Nanobody side chains against an SCO family protein

The surface this nanobody covers is made of two helical stretches and their neighboring loops on an SCO family protein from Pseudomonadota. It mixes aromatic rings and small nonpolar side chains with polar and positively charged groups.

Target sequence: MIRRAFLLLACLALSACHHTLSPQDVSVAGLVPDLAFNMTDVNTGKPVSAADFKGEVTLLFFGYTNCTDECPATMYNAARVLKQMGDAAAKVRVVFVTVDPDRDTPAVLAKYTSQFGPNFVGLRGTADQLYALARRYRVVFSVSKTPVYTVSHSAAVYVFNARGKPQFIIAGLDTNTPDIAGIAADIADVVKQ

Starting nanobody: AVQLQASGGGFVQPGGSLRLSCAASGFTDDIIGMGWFRQAPGKEREFVSYINLIGDYTYYEDSVKGRFTISRDNSKNTVYLQMNSLRAEDTATYYCAAKDFTRGGNFFDGPNYWGQGTQVTVSS

Folding the sequences together gives this model.
Amino acid sequence: MIRRAFLLLACLALSACHHTLSPQDVSVAGLVPDLAFNMTDVNTGKPVSAADFKGEVTLLFFGYTNCTDECPATMYNAARVLKQMGDAAAKVRVVFVTVDPDRDTPAVLAKYTSQFGPNFVGLRGTADQLYALARRYRVVFSVSKTPVYTVSHSAAVYVFNARGKPQFIIAGLDTNTPDIAGIAADIADVVKQ
Amino acid sequence: AVQLQASGGGFVQPGGSLRLSCAASGFTDDIIGMGWFRQAPGKEREFVSYINLIGDYTYYEDSVKGRFTISRDNSKNTVYLQMNSLRAEDTATYYCAAKDFTRGGNFFDGPNYWGQGTQVTVSS
């Protein structure tokens, strides 16, 4: 009786320490460089770098405000993940980098990100700043203005811990079946680091 | 489709209070936020207030800050606008609106769904 009770308590304690990543979260530790960038925060108008995000878990996403499917689905589902996380969400920042700064003026980008909640920040930069950031993380995007204005970009969301160390990529936030609970648990584990 | 039903308008004297309600029904799964616009006779419709789906972000047009409070009740799919210290210039038709995340843009420049208006009249 007592030995079986101790074994059950030990098993419960061990099972509470770790969980398997969501199938929608792909580990990139050691494969992706540390968080680094030089951009402008559209809400303050001030230059920011990765140093300004130390102490928080960063979700990094590239998109544009005229996107009608992937970007808004990703942002909305990120907001649902933060709601699932409860108080732990206070340590999370969702960073939206525009790949279309010609149309995404500071005012437009600020309105777009703010509608999703207080954890969301829009970053804008010069072409050189944007290119350097996209090149660092192997993010492919293009803007074609003729014959029709079209933009293509990667849908991946990169997760960095409070020290700017890469953790995983979230691949499923732009889908109809996001693993909200599993992704929330994975980010909460990063918050605890 | 989303249907928005606004209510709670009426006559009130300057300095008085009213509480508007907006109930959302239909397919609301894609709504990221809701809020209010108003339109005075002969004027363009203007933004008043916004609350996001989670309820942790609110935003107000400058002339109503400190007087109006937006809130929501998720269990009833309803948003409220508590209007205090009402002034004659607050007289307008008030429209509830909602933003669908599957469409681009933002709530402030163009929501996707509109309710029928409810009249607010502030007069002595």

All the structures and effects on binding described here come from computational prediction, not from laboratory measurement. Residues are numbered sequentially along each chain rather than by an antibody scheme, and CDR1, CDR2 and CDR3 are the nanobody's binding loops. Each design applies one or more swaps to the current lead, the best binder so far, and is compared with it. The starting nanobody is the first lead.

1. Q: What does F108S, which puts a small polar side chain in place of a CDR3 ring, do to the binder? A: Predicted affinity falls sharply. Binder Phe108 lies against target Lys111, and with serine the model finds no reliable binding arrangement. A lysine has a long hydrocarbon stem beneath its charge, which a ring can cover and serine is probably too small to reach.

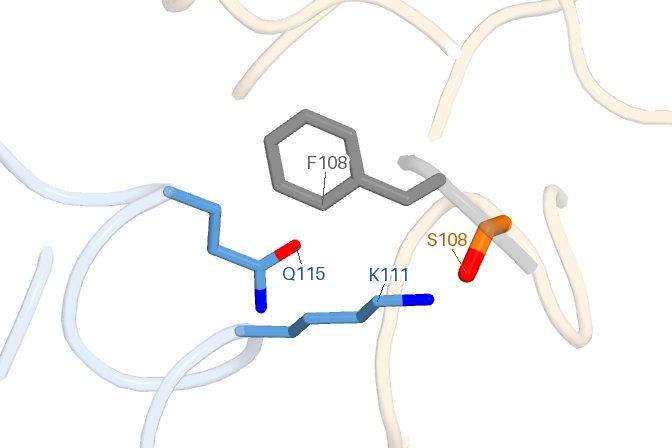
F108S is shown near target Lys111 and Gln115, with the old side chain gray, the new one orange and target residues blue. Only one of the repeated predictions is pictured each time, with dashes for its possible hydrogen bonds; the text goes by what most predictions agree on, which may be fewer bonds.

2. Q: How does K99T/F101P, a pair of swaps in CDR3, fare? A: It is computed to be strongly unfavorable. In the current lead, binder Lys99 only grazes target Gln115, while binder Phe101 covers target Pro72, Ala73 and Tyr76. The variant cannot be placed with confidence. Proline removes the aromatic ring and constrains the backbone, a plausible cause, but the effects of the two swaps cannot be separated.

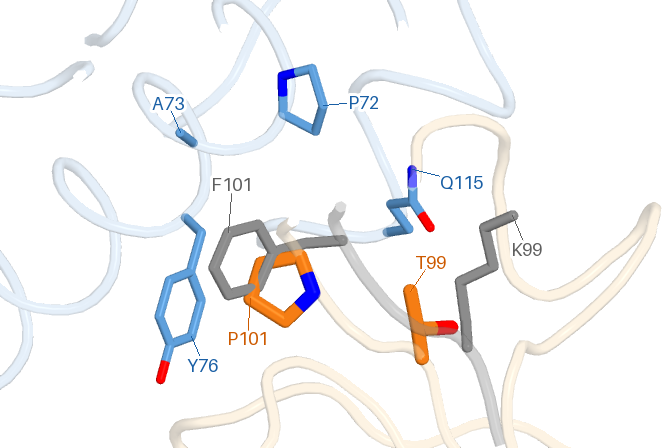
K99T/F101P is shown with target Pro72, Ala73, Tyr76 and Gln115.

3. Q: What if the proline comes with a CDR2 swap, as I54Y/F101P? A: This design is inferior by the score. Binder Ile54 touches target Ala79 and Lys83, whereas tyrosine keeps only Lys83. Binder Pro101 retains target Tyr76 but gives up Pro72 and Ala73. Its CDR3 neighbors pick up contacts, yet the salt bridge from binder Asp109 to target Lys111 disappears. Thinner packing at both swapped sites may contribute.

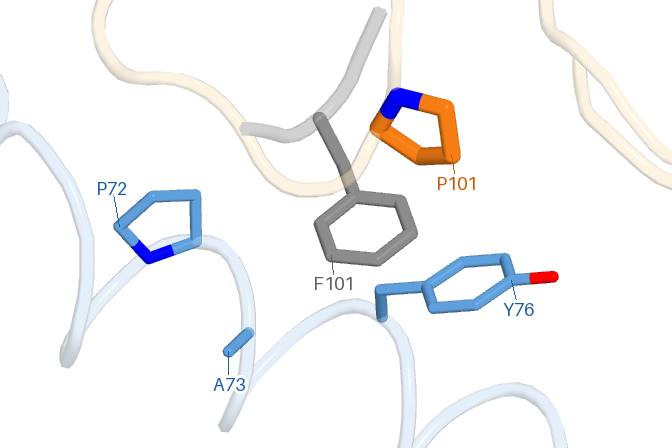
F101P is shown beside target Pro72, Ala73 and Tyr76.

4. Q: Does D29I, from acidic to hydrophobic in CDR1, make a difference? A: Predicted affinity is essentially unchanged, and the swap is not kept. The backbone of binder Asp29 hydrogen-bonds to target Tyr76, while isoleucine rests against that residue instead. Binder Ile32 also loses touch with target Gln115. The gains and losses seem to cancel.

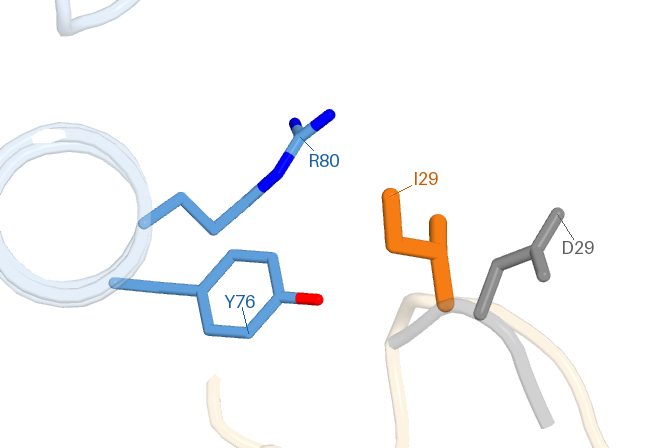
D29I is shown with target Tyr76 and Arg80.

5. Q: What follows from I54Y/N106G, which enlarges one side chain and removes another? A: The pair is expected to reduce affinity greatly. Binder Ile54 normally meets target Ala79 and Lys83, and binder Asn106 in CDR3 leans on target Lys111. No dependable complex emerges after the swaps. Tyrosine may fit the helix poorly and glycine may loosen CDR3, though neither is tested alone.

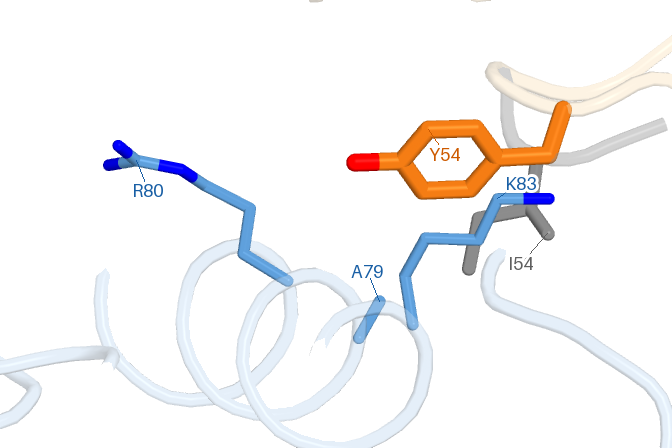
I54Y is shown beside target Ala79, Arg80 and Lys83.

6. Q: How about D56I/N106D, which takes a negative charge from CDR2 and adds one to CDR3? A: Predicted affinity falls steeply. In the current lead, binder Asp56 sits against target Pro118, and binder Asn106 against target Lys111. An aspartate near a lysine might suggest a salt bridge, but the model cannot settle on a bound arrangement, and the contacts do not explain why.

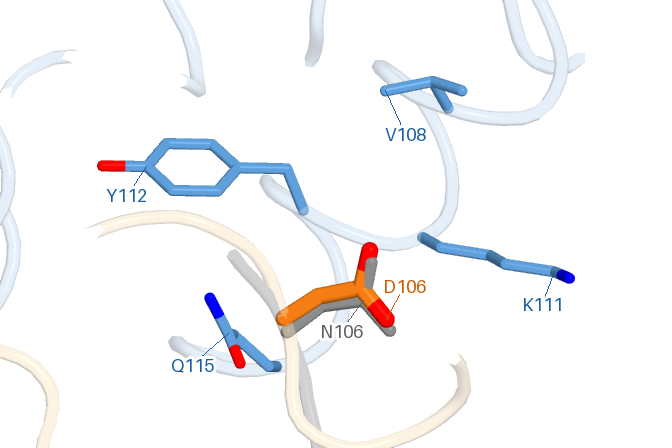
N106D is shown with target Val108, Lys111, Tyr112 and Gln115.

7. Q: What happens when F101I trades a CDR3 ring for a branched hydrocarbon? A: Predicted affinity rises, and this design becomes the current lead. Binder Ile101 keeps target Tyr76 while releasing Pro72 and Ala73. In CDR2, binder Asn52 gains a hydrogen bond to the backbone of target Gln115, and binder Ile54 shifts its packing from target Lys83 to Tyr76 and Arg80. The benefit may therefore come indirectly, from how CDR2 settles.

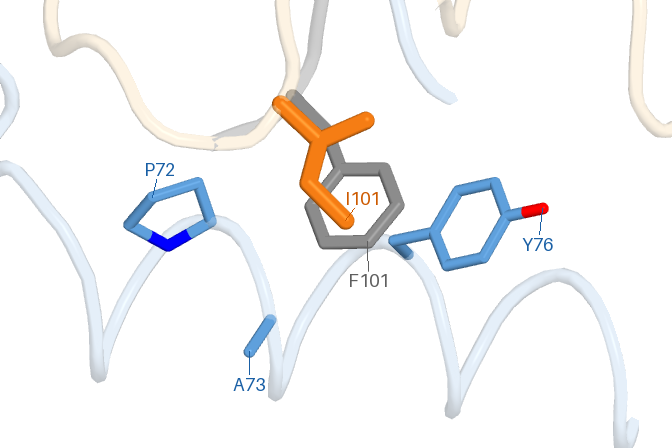
F101I is shown beside target Pro72, Ala73 and Tyr76.

8. Q: With Ile101 in place, what does I32L do by moving a side-chain branch in CDR1? A: It is computed to be unfavorable. Binder Ile32 contacts target Tyr76 and Phe116, and leucine keeps both while adding Gln115. However, hydrogen bonds from binder Asn52 to target Gln115 and from binder Ile54 to target Lys83 are lost. Leucine's shape may nudge the neighboring CDR2 out of position.

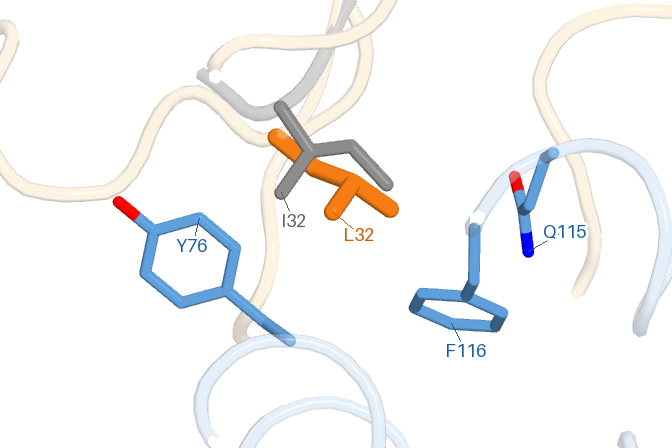
I32L is shown with target Tyr76, Gln115 and Phe116.

9. Q: How does that leucine behave with the ring restored, in I32L/I101F? A: The combination is inferior to the current lead by the score. Binder Phe101 regains target Pro72 and Ala73, while binder Leu32 keeps target Phe116 but leaves Tyr76 for Gln115. Binder Asn52 and Tyr59 lose hydrogen bonds to the target backbone, which may outweigh the ring's broader coverage.

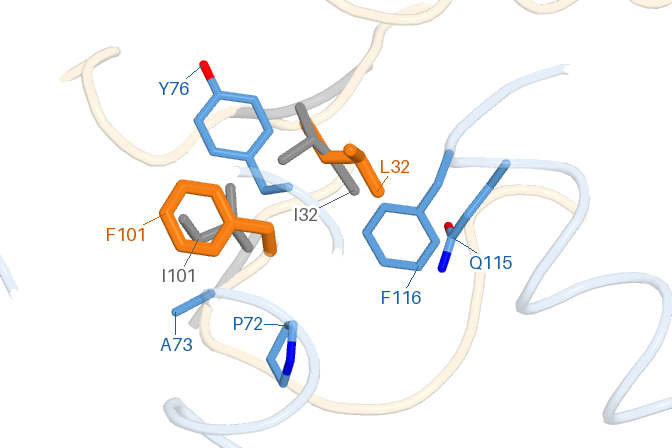
I32L/I101F is shown with target Pro72, Ala73, Tyr76, Gln115 and Phe116.

10. Q: What is the effect of F108H, which offers a smaller, polar ring? A: It is expected to reduce affinity substantially. Binder Phe108 lies against target Lys111 and Gln115 in the current lead. Histidine stays on Lys111 and even hydrogen-bonds to it, but leaves Gln115, and binder Tyr50 loses its bond to the backbone of that glutamine. Together with the serine result, this suggests that the site needs broad nonpolar coverage.

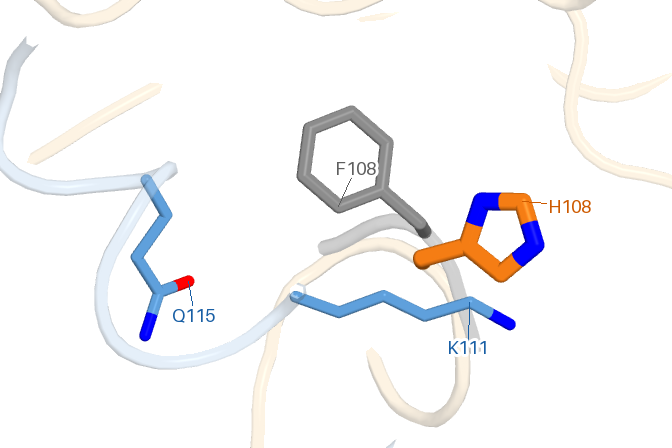
F108H is shown beside target Lys111 and Gln115.

11. Q: What comes of N52S/I101F, which shortens a CDR2 side chain and restores the CDR3 ring? A: The pair is expected to enhance affinity, and it becomes the current lead. Binder Asn52 hydrogen-bonds to the backbone of target Gln115 and Phe116, whereas serine only brushes Gln115. Binder Phe101 adds target Pro72 to its Tyr76 contact, and binder Ile54 adds packing against target Lys83. Because position 101 reverts, this design differs from the starting nanobody only by N52S, which thus accounts for the gain over the start. The smaller residue perhaps lets CDR2 sit more snugly.

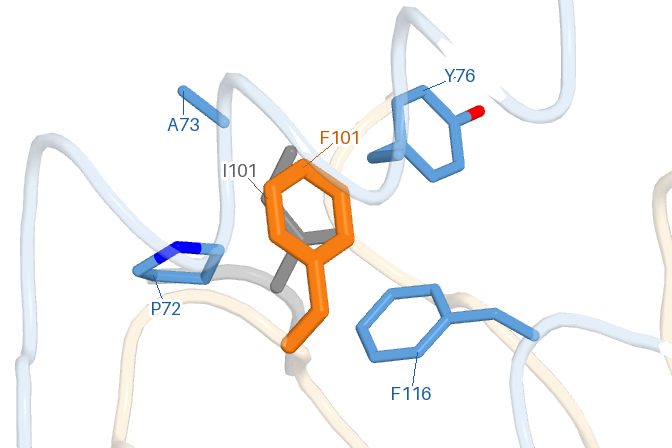
I101F is shown with target Pro72, Ala73, Tyr76 and Phe116.

12. Q: How does the Ser52 lead respond to two leucines, I32L/I54L? A: Predicted affinity falls. Binder position 32 loses target Tyr76 and Phe116 and has no consistent partner. Binder Ile54 spans target Tyr76, Ala79, Arg80 and Lys83, but leucine reaches only Lys83, and the nanobody shifts on the surface. Since the two amino acids are similarly hydrophobic, shape probably matters at one or both sites.

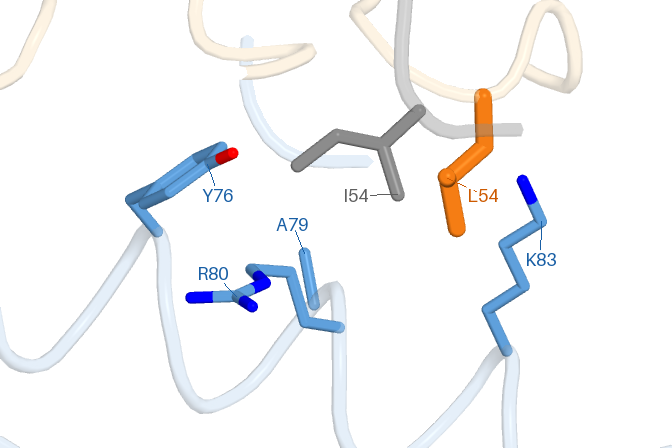
I54L is shown beside target Tyr76, Ala79, Arg80 and Lys83.

13. Q: What do two amide side chains in CDR3, R103Q/F107N, bring? A: They are computed to be highly unfavorable. Binder Arg103 makes only glancing contact with target Thr68, and binder Phe107 hydrogen-bonds through its backbone to target Gln115. The variant yields no trustworthy complex. Asparagine could in principle make the same backbone bond, so the ring may be supporting the loop's shape, although R103Q could also contribute.

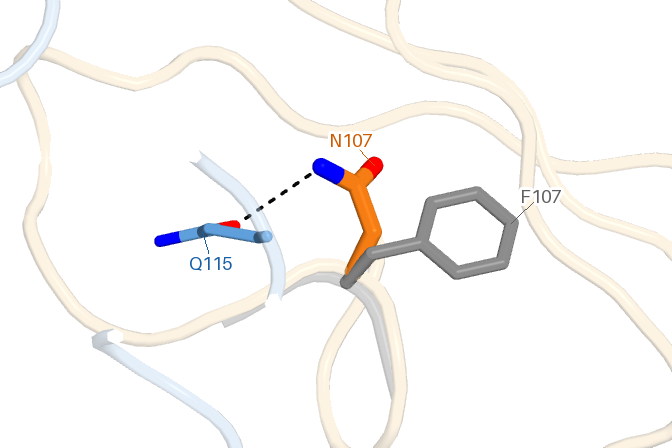
F107N is shown near target Gln115.

14. Q: And if position 107 stays hydrophobic, in K99G/F107L? A: The design is far inferior by the score. The current lead meets target Gln115 lightly through binder Lys99 and by a backbone bond from binder Phe107, while the variant has no clear placement. Either side chain may brace CDR3 from within, a role that contacts with the target would not reveal.

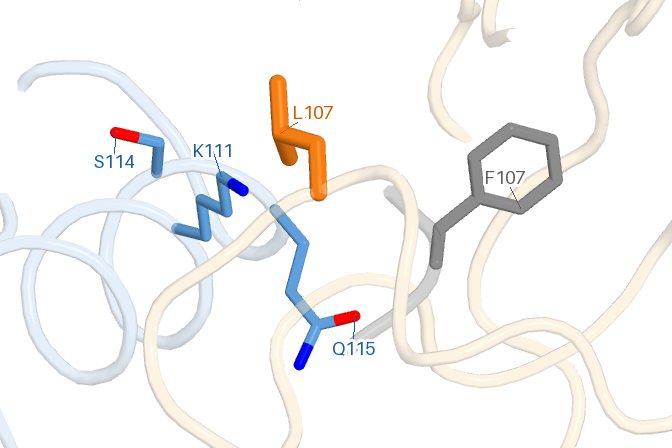
F107L, laid onto the earlier design's pose, is shown with target Lys111, Ser114 and Gln115.

15. Q: What happens when G105R adds a long, charged side chain to CDR3? A: Predicted affinity falls a long way. Binder Gly105 hydrogen-bonds to the backbone of target Thr65 and to target Gln115, and arginine preserves only the Gln115 bond. Binder Asp109 also loses its packing against target Lys111. Glycine's small size and flexibility probably allow the two backbones to approach closely.

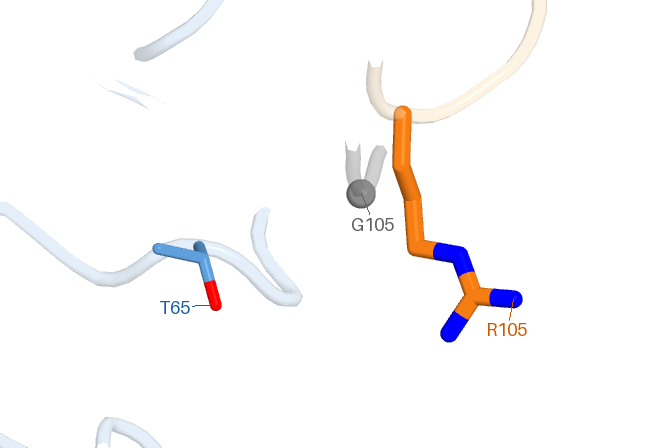
G105R is shown beside target Thr65.

16. Q: How does I54G, which removes a CDR2 side chain, turn out? A: It is computed to be unfavorable. Binder Ile54 covers target Tyr76, Ala79, Arg80 and Lys83, all of which glycine merely skims, and the backbone bond to Lys83 goes too. Binder Phe101 leaves target Tyr76 and forms a backbone bond with target Asp69, while binder Asp56 gains a salt bridge to target Lys83. These polar gains apparently cannot replace the lost packing.

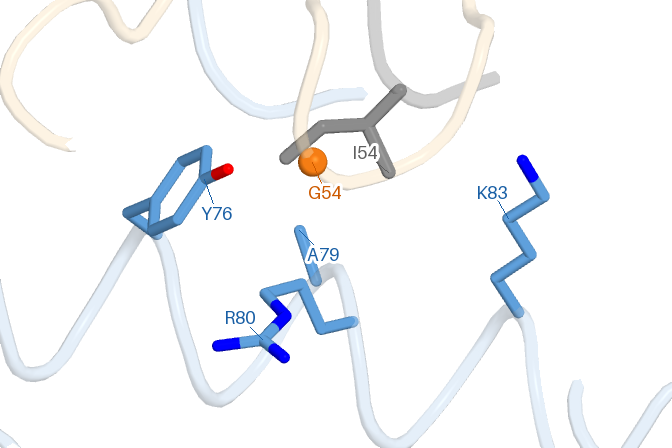
I54G is shown with target Tyr76, Ala79, Arg80 and Lys83.

17. Q: What results from placing an acid and an amide near target Lys111 with N106E/F108N? A: The pair is expected to reduce affinity severely. Binder Asn106 and Phe108 both rest on that lysine, with the ring also reaching target Gln115, and the variant has no convincing bound position. This fits the other losses of Phe108, though the glutamate may share responsibility.

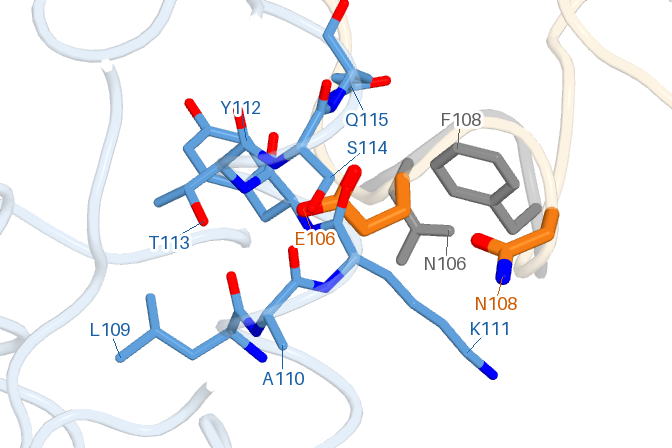
N106E/F108N, laid onto the earlier design's pose, is shown with target Leu109 through Gln115.

The best design overall is design 11, whose only net swap is N52S. It is far superior to the starting nanobody by the score, and its interface is predicted with moderate confidence.

Final nanobody: AVQLQASGGGFVQPGGSLRLSCAASGFTDDIIGMGWFRQAPGKEREFVSYISLIGDYTYYEDSVKGRFTISRDNSKNTVYLQMNSLRAEDTATYYCAAKDFTRGGNFFDGPNYWGQGTQVTVSS

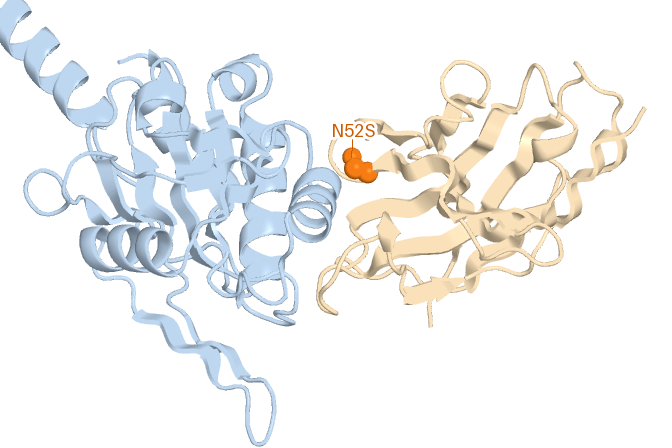
The whole final complex is shown with the target pale blue, the binder pale orange and the N52S side chain as orange spheres.

The predictions favor a binder that holds both helical stretches of this target. Around target Lys111 and Gln115, they favor a CDR3 with a nonpolar aromatic ring at 108, glycine at 105 for the backbone contact with target Thr65, and Asp109 supplying a salt bridge. Binder Lys99, Asn106 and Phe107 are best retained, although the evidence for them comes only from paired swaps. Binder Tyr50 and Tyr59 add hydrogen bonds to the target backbone at Gln115 and Ser114.

Along the helix from target Pro72 to Lys83, the predictions favor well-fitted hydrophobic side chains: isoleucine at binder positions 32 and 54, and phenylalanine or isoleucine at 101. With Phe101 present, serine is preferred to asparagine at binder position 52, while position 29 accepts either aspartate or isoleucine. They argue against polar replacements for binder Phe108, arginine at 105, leucine at 32, glycine at 54 and, less certainly, proline at 101. On this surface, a new hydrogen bond or salt bridge is not expected to repay the loss of close hydrophobic packing at binder positions 54 and 108.